# Designing a nanobody against the Sm-like protein LSM6A

This site on LSM6A, an Sm-like protein from seed plants, poses two chemical problems at once. A binder has to cover nonpolar side chains on and around a helix, and it has to offer hydrogen-bond partners to a neighbouring stretch of exposed backbone.

Target sequence: MSGVEEKVSGTTKTPADFLKSIRGRPVVVKLNSGVDYRGTLTCLDGYMNIAMEQTEEYVNGQLKNKYGDAFIRGNNVLYISTVNMTVADGA

Starting nanobody (VHH) sequence: QVQLVESGGGLVQAGDSLRLSCAASGLTISSYTMGWFRQAPGREREFVASISRSGTPMYGTDSVKGRFAISRDNAKNTMYLQMNSLKPEDTAVYYCAAGYQFSSVLVFAYWGQGTQVTVSS

Predicted starting complex, target first:
């Protein structure tokens, strides 16, 4: 296992590496219903279950609720996007 | 370092067409799901279209479907958005994005700086 990690291209190599790279980042989770959840992504598993913290619910651009920790099932999700418009270095 | 650079925006009249390009460097788009988003002043960022690694498109709303066409040219490492029958409501900054599709969920983490499209009536 350890002998195969020597090739770092400067981008994410696998889907799992990609998911690790966005964990801990501010994200928007857009539901199929049109509702947005904005917060910090803490966990995203292979079944696309999503855990977030400091989560706010927006409807039509209007803040409707603030939650602490939130759990979102992937079957309700249209997309997840990072809030930062440029790729940043660091954690 | 990843760069996505949009071009092709401008000022046009309602009913006109535009073709946006997204040139990528630092990543090979054939390995990614690519997408277009847009953001009008005072509005939230809106999903416009995505195209899978295999070339399957998905569109955000019915008003976009049939008027816009997303495509990719992996040999040129470039993605496109053909926008036809433009309406003033299409006025926005358009952003190129790269990410992955996991099951039914799109995940985008790489972004361009945007190109302005303005459609006057």
């Amino acid at each position: 296992m350890s002998g195969v990690e020597e090739k770092v291209s400067g981008t994410t190599k696998t889907p799992a590496d990609f998911l690790k790279s966005i964990r801990g980042r501010p994200v928007v989770v857009k539901l199929n219903s049109g509702v947005d959840y904005r917060g910090t992504l803490t966990c995203l598993d292979g079944y696309m279950n999503i855990a977030m913290e400091q989560t706010e619910e927006y409807v039509n651009g209007q803040l409707k609720n603030k939650y602490g920790d939130a759990f979102i099932r992937g079957n309700n999700v249209l997309y997840i996007s990072t809030v930062n418009m440029t790729v940043a270095d660091g954690a | 370092q990843v760069q996505l650079v949009e071009s092709g925006g401008g000022l046009v009249q309602a009913g006109d067409s535009l073709r946006l390009s997204c040139a990528a460097s630092g990543l090979t788009i054939s390995s990614y799901t690519m997408g277009w988003f847009r953001q009008a002043p005072g509005r939230e960022r809106e999903f416009v279209a995505s195209i899978s690694r295999s070339g399957t498109p998905m569109y955000g709303t019915d008003s976009v479907k049939g008027r816009f066409a997303i495509s990719r040219d992996n040999a040129k490492n470039t993605m496109y958005l053909q926008m036809n029958s433009l309406k003033p409501e299409d006025t926005a900054v358009y952003y190129c994005a790269a990410g992955y599709q996991f099951s039914s969920v799109l995940v985008f983490a790489y972004w361009g700086q945007g190109t302005q499209v303005t459609v006057s009536s």

Numbering is sequential along each chain and follows no antibody scheme. Initially, the binder's CDR3 loop covers target Pro15, Phe18, Leu19 and Met48 and pairs with the backbone of target Leu78, Ile80 and Thr82. The framework meets target Tyr79 and Met85.

All structures here are predicted, and every binding outcome is computed from them rather than measured. Each variant is compared with its parent, the best design so far, and only an improvement is carried forward.

1. Does mutating glycine 99 to valine, in CDR3, impair binding? Result: Yes, predicted binding is severely impaired. The glycine only grazes target Phe18, yet with valine the binder can no longer be placed reliably on the target. The loop may need glycine's small size or backbone freedom here.

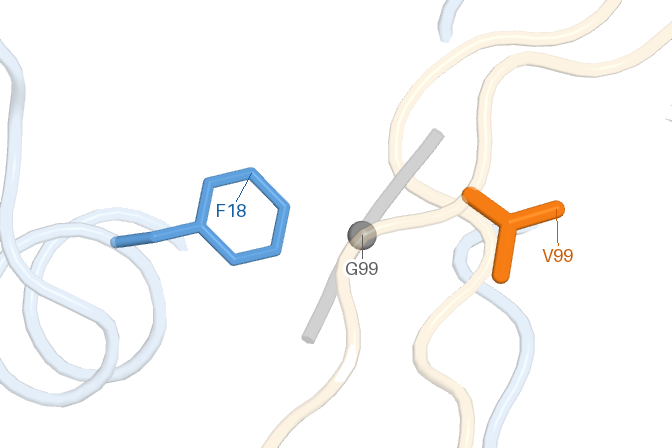
Glycine 99 to valine near target Phe18, with the old side chain gray, the new one orange and target residues blue. Dashes in these pictures mark polar contacts in a single prediction; the text goes by what most predictions agree on, which may be fewer bonds.

2. What consequence does phenylalanine 108 to tryptophan, in CDR3, have for binding? Result: Modelled binding becomes weaker. Tryptophan keeps the backbone hydrogen bonds to target Ile80 and Thr82 and adds packing against Tyr79 and Ser81. However, the binder shifts: its Phe47 and Leu106 lose target Tyr79, and its Trp111 loses target Ser81. The larger ring seems to gain contacts at its neighbours' expense.

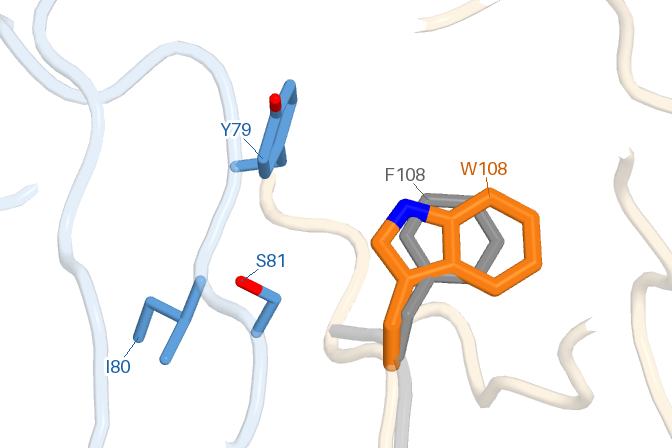
Phenylalanine 108 to tryptophan, with target Tyr79, Ile80 and Ser81.

3. Claim: the glycine 26 to tyrosine variant and the parent bind about equally. True or false? Result: True, as predicted here. This CDR1 glycine skims target Thr11, and tyrosine only brushes Ser9 through Thr11. Binder Tyr32 gains packing against target Thr11, without evident benefit.

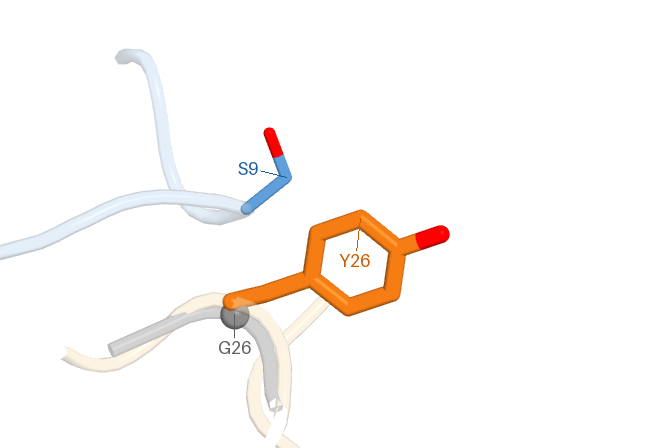
Glycine 26 to tyrosine, with target Ser9.

4. Should we expect isoleucine 29 to valine, in CDR1, to leave binding intact or change it? Result: Predicted binding stays intact. Neither side chain makes lasting contact with the target, so trimming one carbon probably goes unnoticed at the interface.

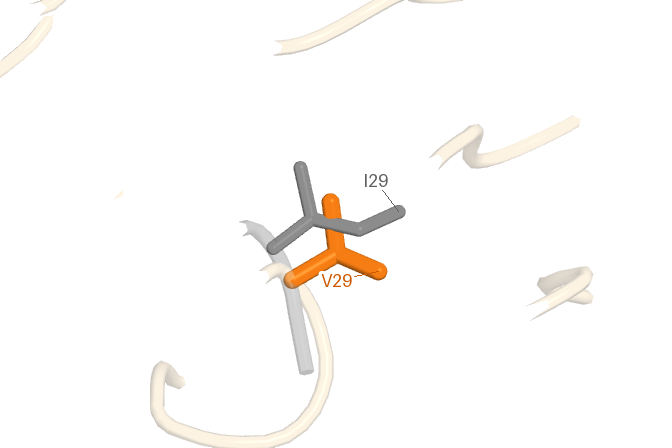
Isoleucine 29 to valine, with no target residue close enough to draw.

5. What verdict would you give serine 104 to valine, in CDR3? Result: Unfavourable; computed binding goes down. Serine lightly touches target Gly74, Val77 and Leu78, and valine just as lightly touches Gly74, Asn75 and Val77. These contacts explain little, though a branched side chain may restrict the loop's shape.

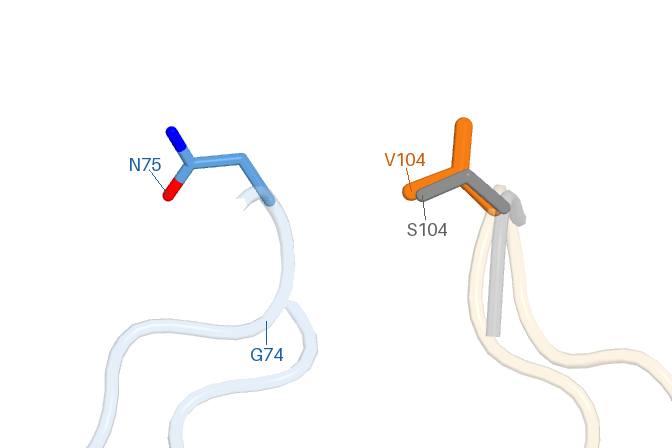
Serine 104 to valine, with target Gly74 and Asn75.

6. Does tyrosine 100 to aspartate, in CDR3, impair binding? Result: Yes, modelled binding is impaired. The tyrosine ring lies against target Pro15 and Phe18, whereas aspartate reaches only Phe18. The salt bridge from binder Glu44 to target Arg38 also disappears. A short, charged side chain is probably poor cover for this nonpolar helix face.

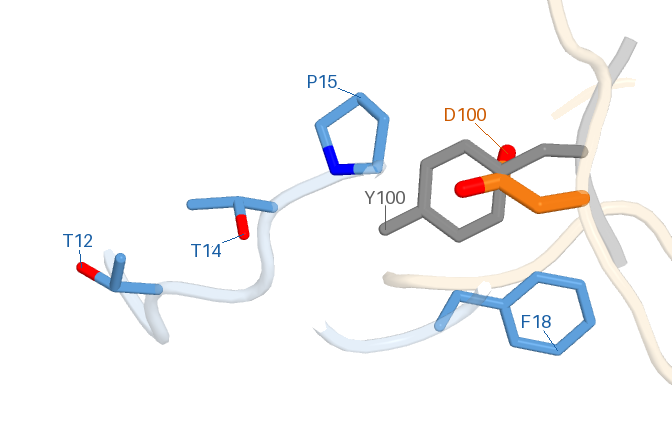
Tyrosine 100 to aspartate, with target Thr12, Thr14, Pro15 and Phe18.

7. What does valine 107 to phenylalanine, in CDR3, do to binding? Result: Predicted binding becomes weaker. Valine nestles against target Phe18 and Ile80, while the variant yields no dependable arrangement of the complex. Both side chains are hydrophobic, so the likely trouble is too little room for the ring.

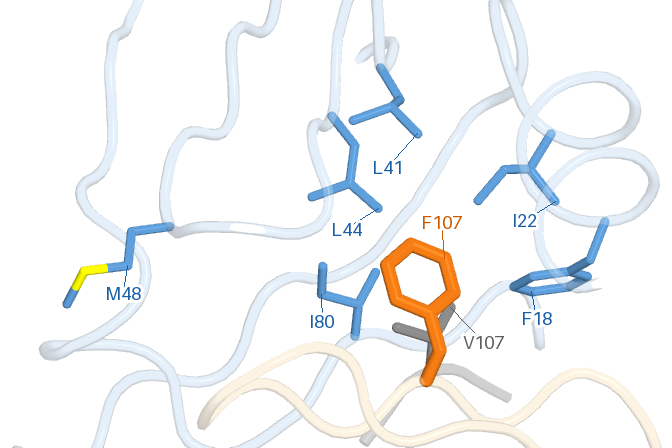
Valine 107 to phenylalanine, with target Phe18, Ile22, Leu41, Leu44, Met48 and Ile80.

8. Claim: the glycine 26 to alanine variant binds about as well as the parent. True or false? Result: True; computed binding is about equal. Alanine, like glycine, scarcely reaches target Thr11, and binder Glu44 stops packing against target Gly61 at no apparent cost. This peripheral CDR1 position seems to accept small and large residues alike.

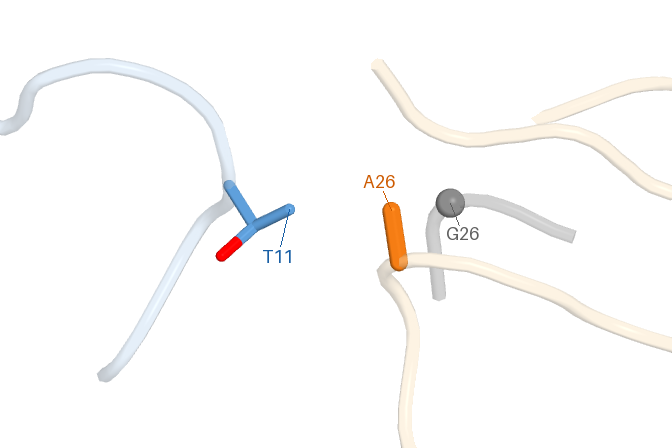
Glycine 26 to alanine, with target Thr11.

9. Should we expect serine 104 to glycine to leave binding intact or change it? Result: Predicted binding changes for the better, and this variant becomes the parent. Glycine gives up serine's faint contacts, but binder Met58, Ser103 and Val105 gain packing against target Leu78, Gly46 and Leu44, respectively. Meanwhile, binder Glu44 loses target Gly61, and binder Val105 loses target Val77. Since valine fares worse here, flexibility may be what lets the neighbouring CDR3 residues settle.

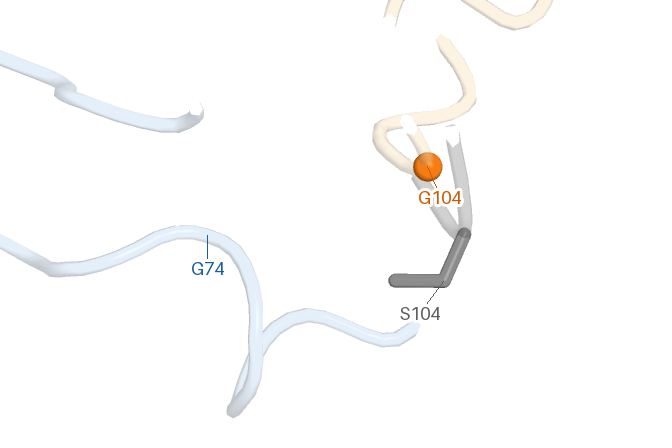
Serine 104 to glycine, with target Gly74.

10. What verdict would you give leucine 106 to asparagine, in CDR3? Result: Neutral; modelled binding is flat. Asparagine loses leucine's packing against target Tyr79 but keeps the backbone hydrogen bond to Ile80. Binder Val105 trades target Leu44 for Val77 and Tyr79, and binder Val107 loses target Ile22. The retained bond and Val105's new contacts may compensate for the missing leucine.

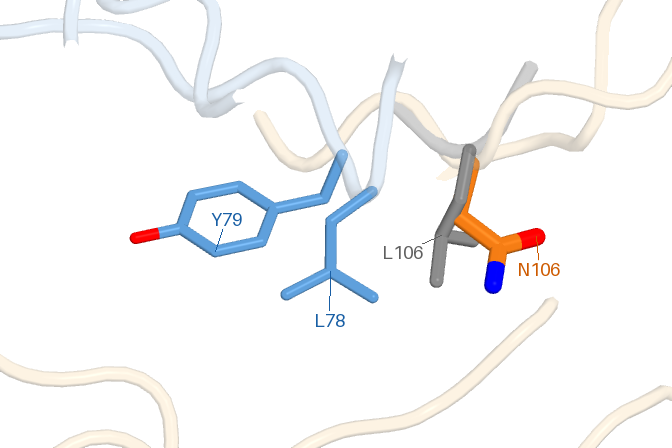
Leucine 106 to asparagine, with target Leu78 and Tyr79.

11. Does tyrosine 32 to threonine, in CDR1, impair binding? Result: No, it improves predicted binding and is carried forward. In the parent, this tyrosine merely brushes target Gly10, and threonine makes no persistent contact. Binder Ser103 moves its packing from target Gly46 to Met48, while binder Val105 and Val107 lose target Leu44 and Ile22, respectively. These changes do not clearly explain the gain.

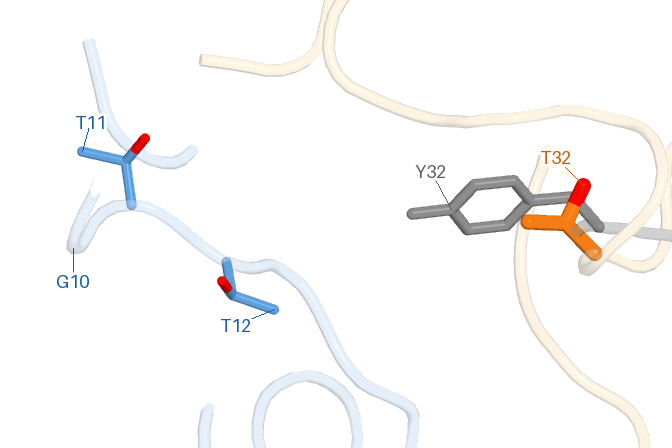
Tyrosine 32 to threonine, with target Gly10, Thr11 and Thr12.

12. What consequence does alanine 98 to valine, at the base of CDR3, have for binding? Result: Essentially none; computed binding is unchanged. Alanine grazes target Phe18 and valine has no consistent contact, so the added bulk apparently contributes nothing to the interface.

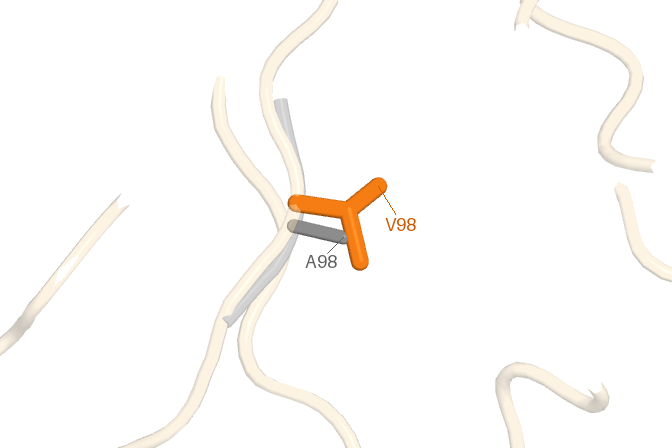
Alanine 98 to valine, with no target residue close enough to draw.

13. Claim: the phenylalanine 102 to arginine variant and the parent bind about equally. True or false? Result: False; the variant is predicted to bind far worse. This CDR3 ring covers target Pro15, Phe18 and Leu19. Arginine instead lies against target Gly46 and Met48 and hydrogen-bonds to the Gly46 backbone. The binder shifts: its Ser103 loses both those residues and its Phe108 loses target Tyr79, although its Leu106 gains a backbone bond to target Leu78. The cost may lie in this wider rearrangement.

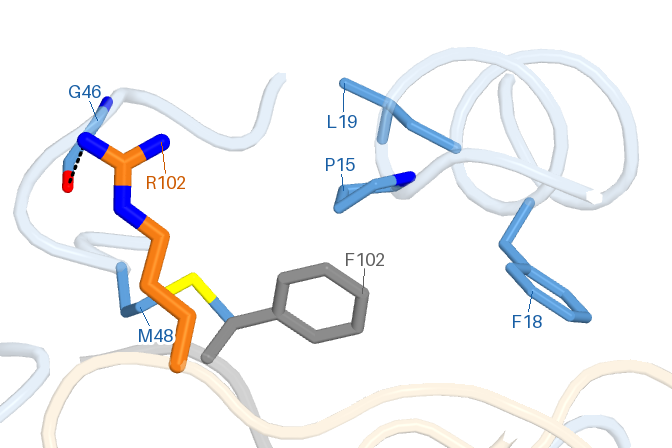
Phenylalanine 102 to arginine, with target Pro15, Phe18, Leu19, Gly46 and Met48.

14. Should we expect phenylalanine 102 to lysine to leave binding intact or change it? Result: Modelled binding stays intact. Like arginine, lysine leaves the helix and takes over target Gly46 and Met48 from binder Ser103. This time the binder stays in place and its Phe108 keeps target Tyr79. Binder Val107 loses target Phe18, but binder Tyr100 gains target Met48, and binder Thr28 and Leu106 gain backbone bonds to target Thr11 and Leu78. Neither positive charge nor loss of the ring, then, seems enough to explain arginine's result.

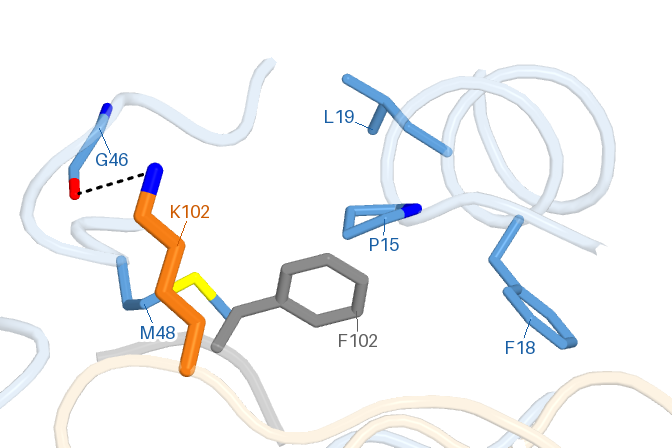
Phenylalanine 102 to lysine, with target Pro15, Phe18, Leu19, Gly46 and Met48.

15. What verdict would you give alanine 98 to leucine? Result: Neutral; predicted binding is flat. Leucine, like valine, loses alanine's glancing contact with target Phe18 and finds no replacement. Even a longer side chain appears to remain outside the interface.

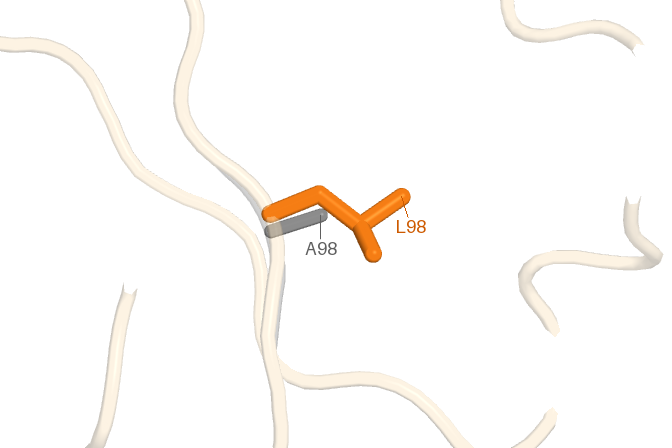
Alanine 98 to leucine, with no target residue close enough to draw.

16. Does leucine 106 to proline impair binding? Result: No, computed binding improves, and this variant becomes the parent. Proline keeps both the packing against target Tyr79 and the backbone bond to Ile80, which its carbonyl can still accept. Binder Phe102 gains target Gly46 and Met48, and binder Val107 gains target Leu44, while binder Ser103 and Val105 lose target Met48 and Ile80, respectively. Proline's rigid ring may hold CDR3 in a shape that suits the site.

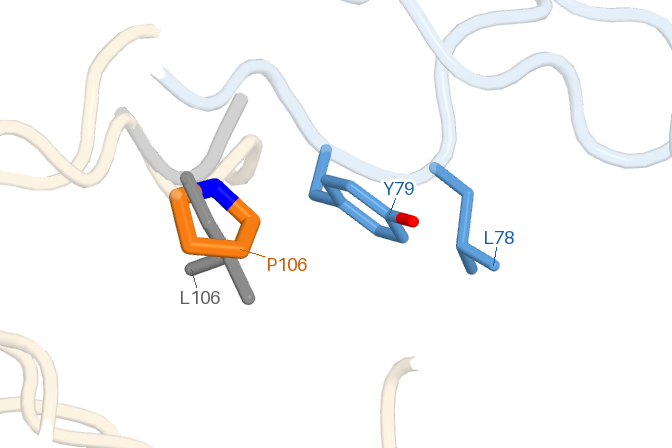
Leucine 106 to proline, with target Leu78 and Tyr79.

17. What consequence does tyrosine 110 to arginine, in CDR3, have for binding? Result: Little or none; predicted binding is about the same. Tyrosine rests against target Phe18, whereas arginine finds no stable partner, and binder Phe108 loses target Tyr79. The tyrosine may be dispensable because several other binder residues already cover target Phe18.

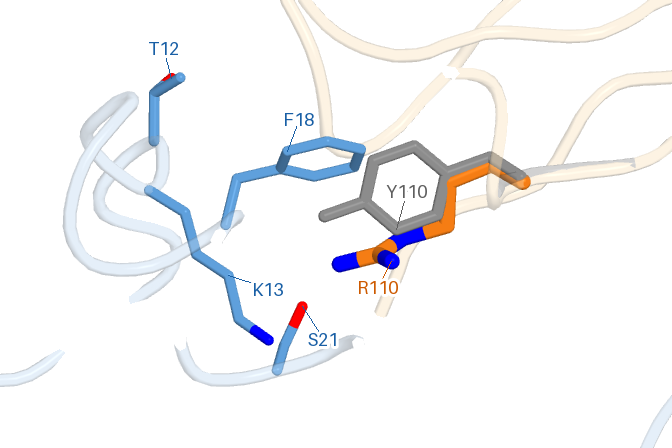
Tyrosine 110 to arginine, with target Thr12, Lys13, Phe18 and Ser21.

The best design combines tyrosine 32 to threonine, serine 104 to glycine and leucine 106 to proline. Its interface is modelled with confidence, and it is predicted to bind far better than the starting nanobody.

Final sequence: QVQLVESGGGLVQAGDSLRLSCAASGLTISSTTMGWFRQAPGREREFVASISRSGTPMYGTDSVKGRFAISRDNAKNTMYLQMNSLKPEDTAVYYCAAGYQFSGVPVFAYWGQGTQVTVSS

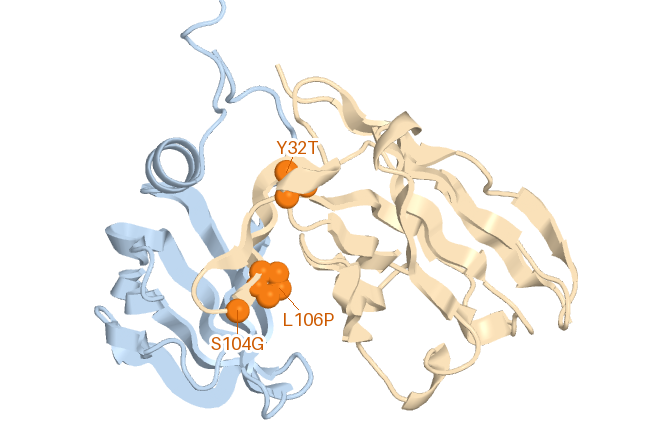
The final complex, with the target pale blue, the binder pale orange and the side chains that differ from the start as orange spheres.

The predictions favour a binder whose CDR3 covers the nonpolar surface around target Phe18 while pairing, through binder positions 106 and 108, with the backbone of target Ile80 and Thr82. That cover comes from an aromatic ring at binder position 100, a compact hydrophobic residue at 107 and phenylalanine at 102, where lysine is also tolerated. Binder framework residues Phe37, Phe47, Arg45, Tyr95 and Trp111 complete the modelled interface around target Tyr79 and Met85, though no variant tests them.

The computed gains seem to come from loop shape more than from added bulk. The predictions favour keeping glycine at binder position 99 and placing glycine at 104, proline at 106 and threonine at 32. They disfavour valine at 99 or 104, aspartate at 100, arginine at 102 and larger aromatic side chains at 107 or 108, and they are largely indifferent to the mutations tried at 26, 29, 98 and 110.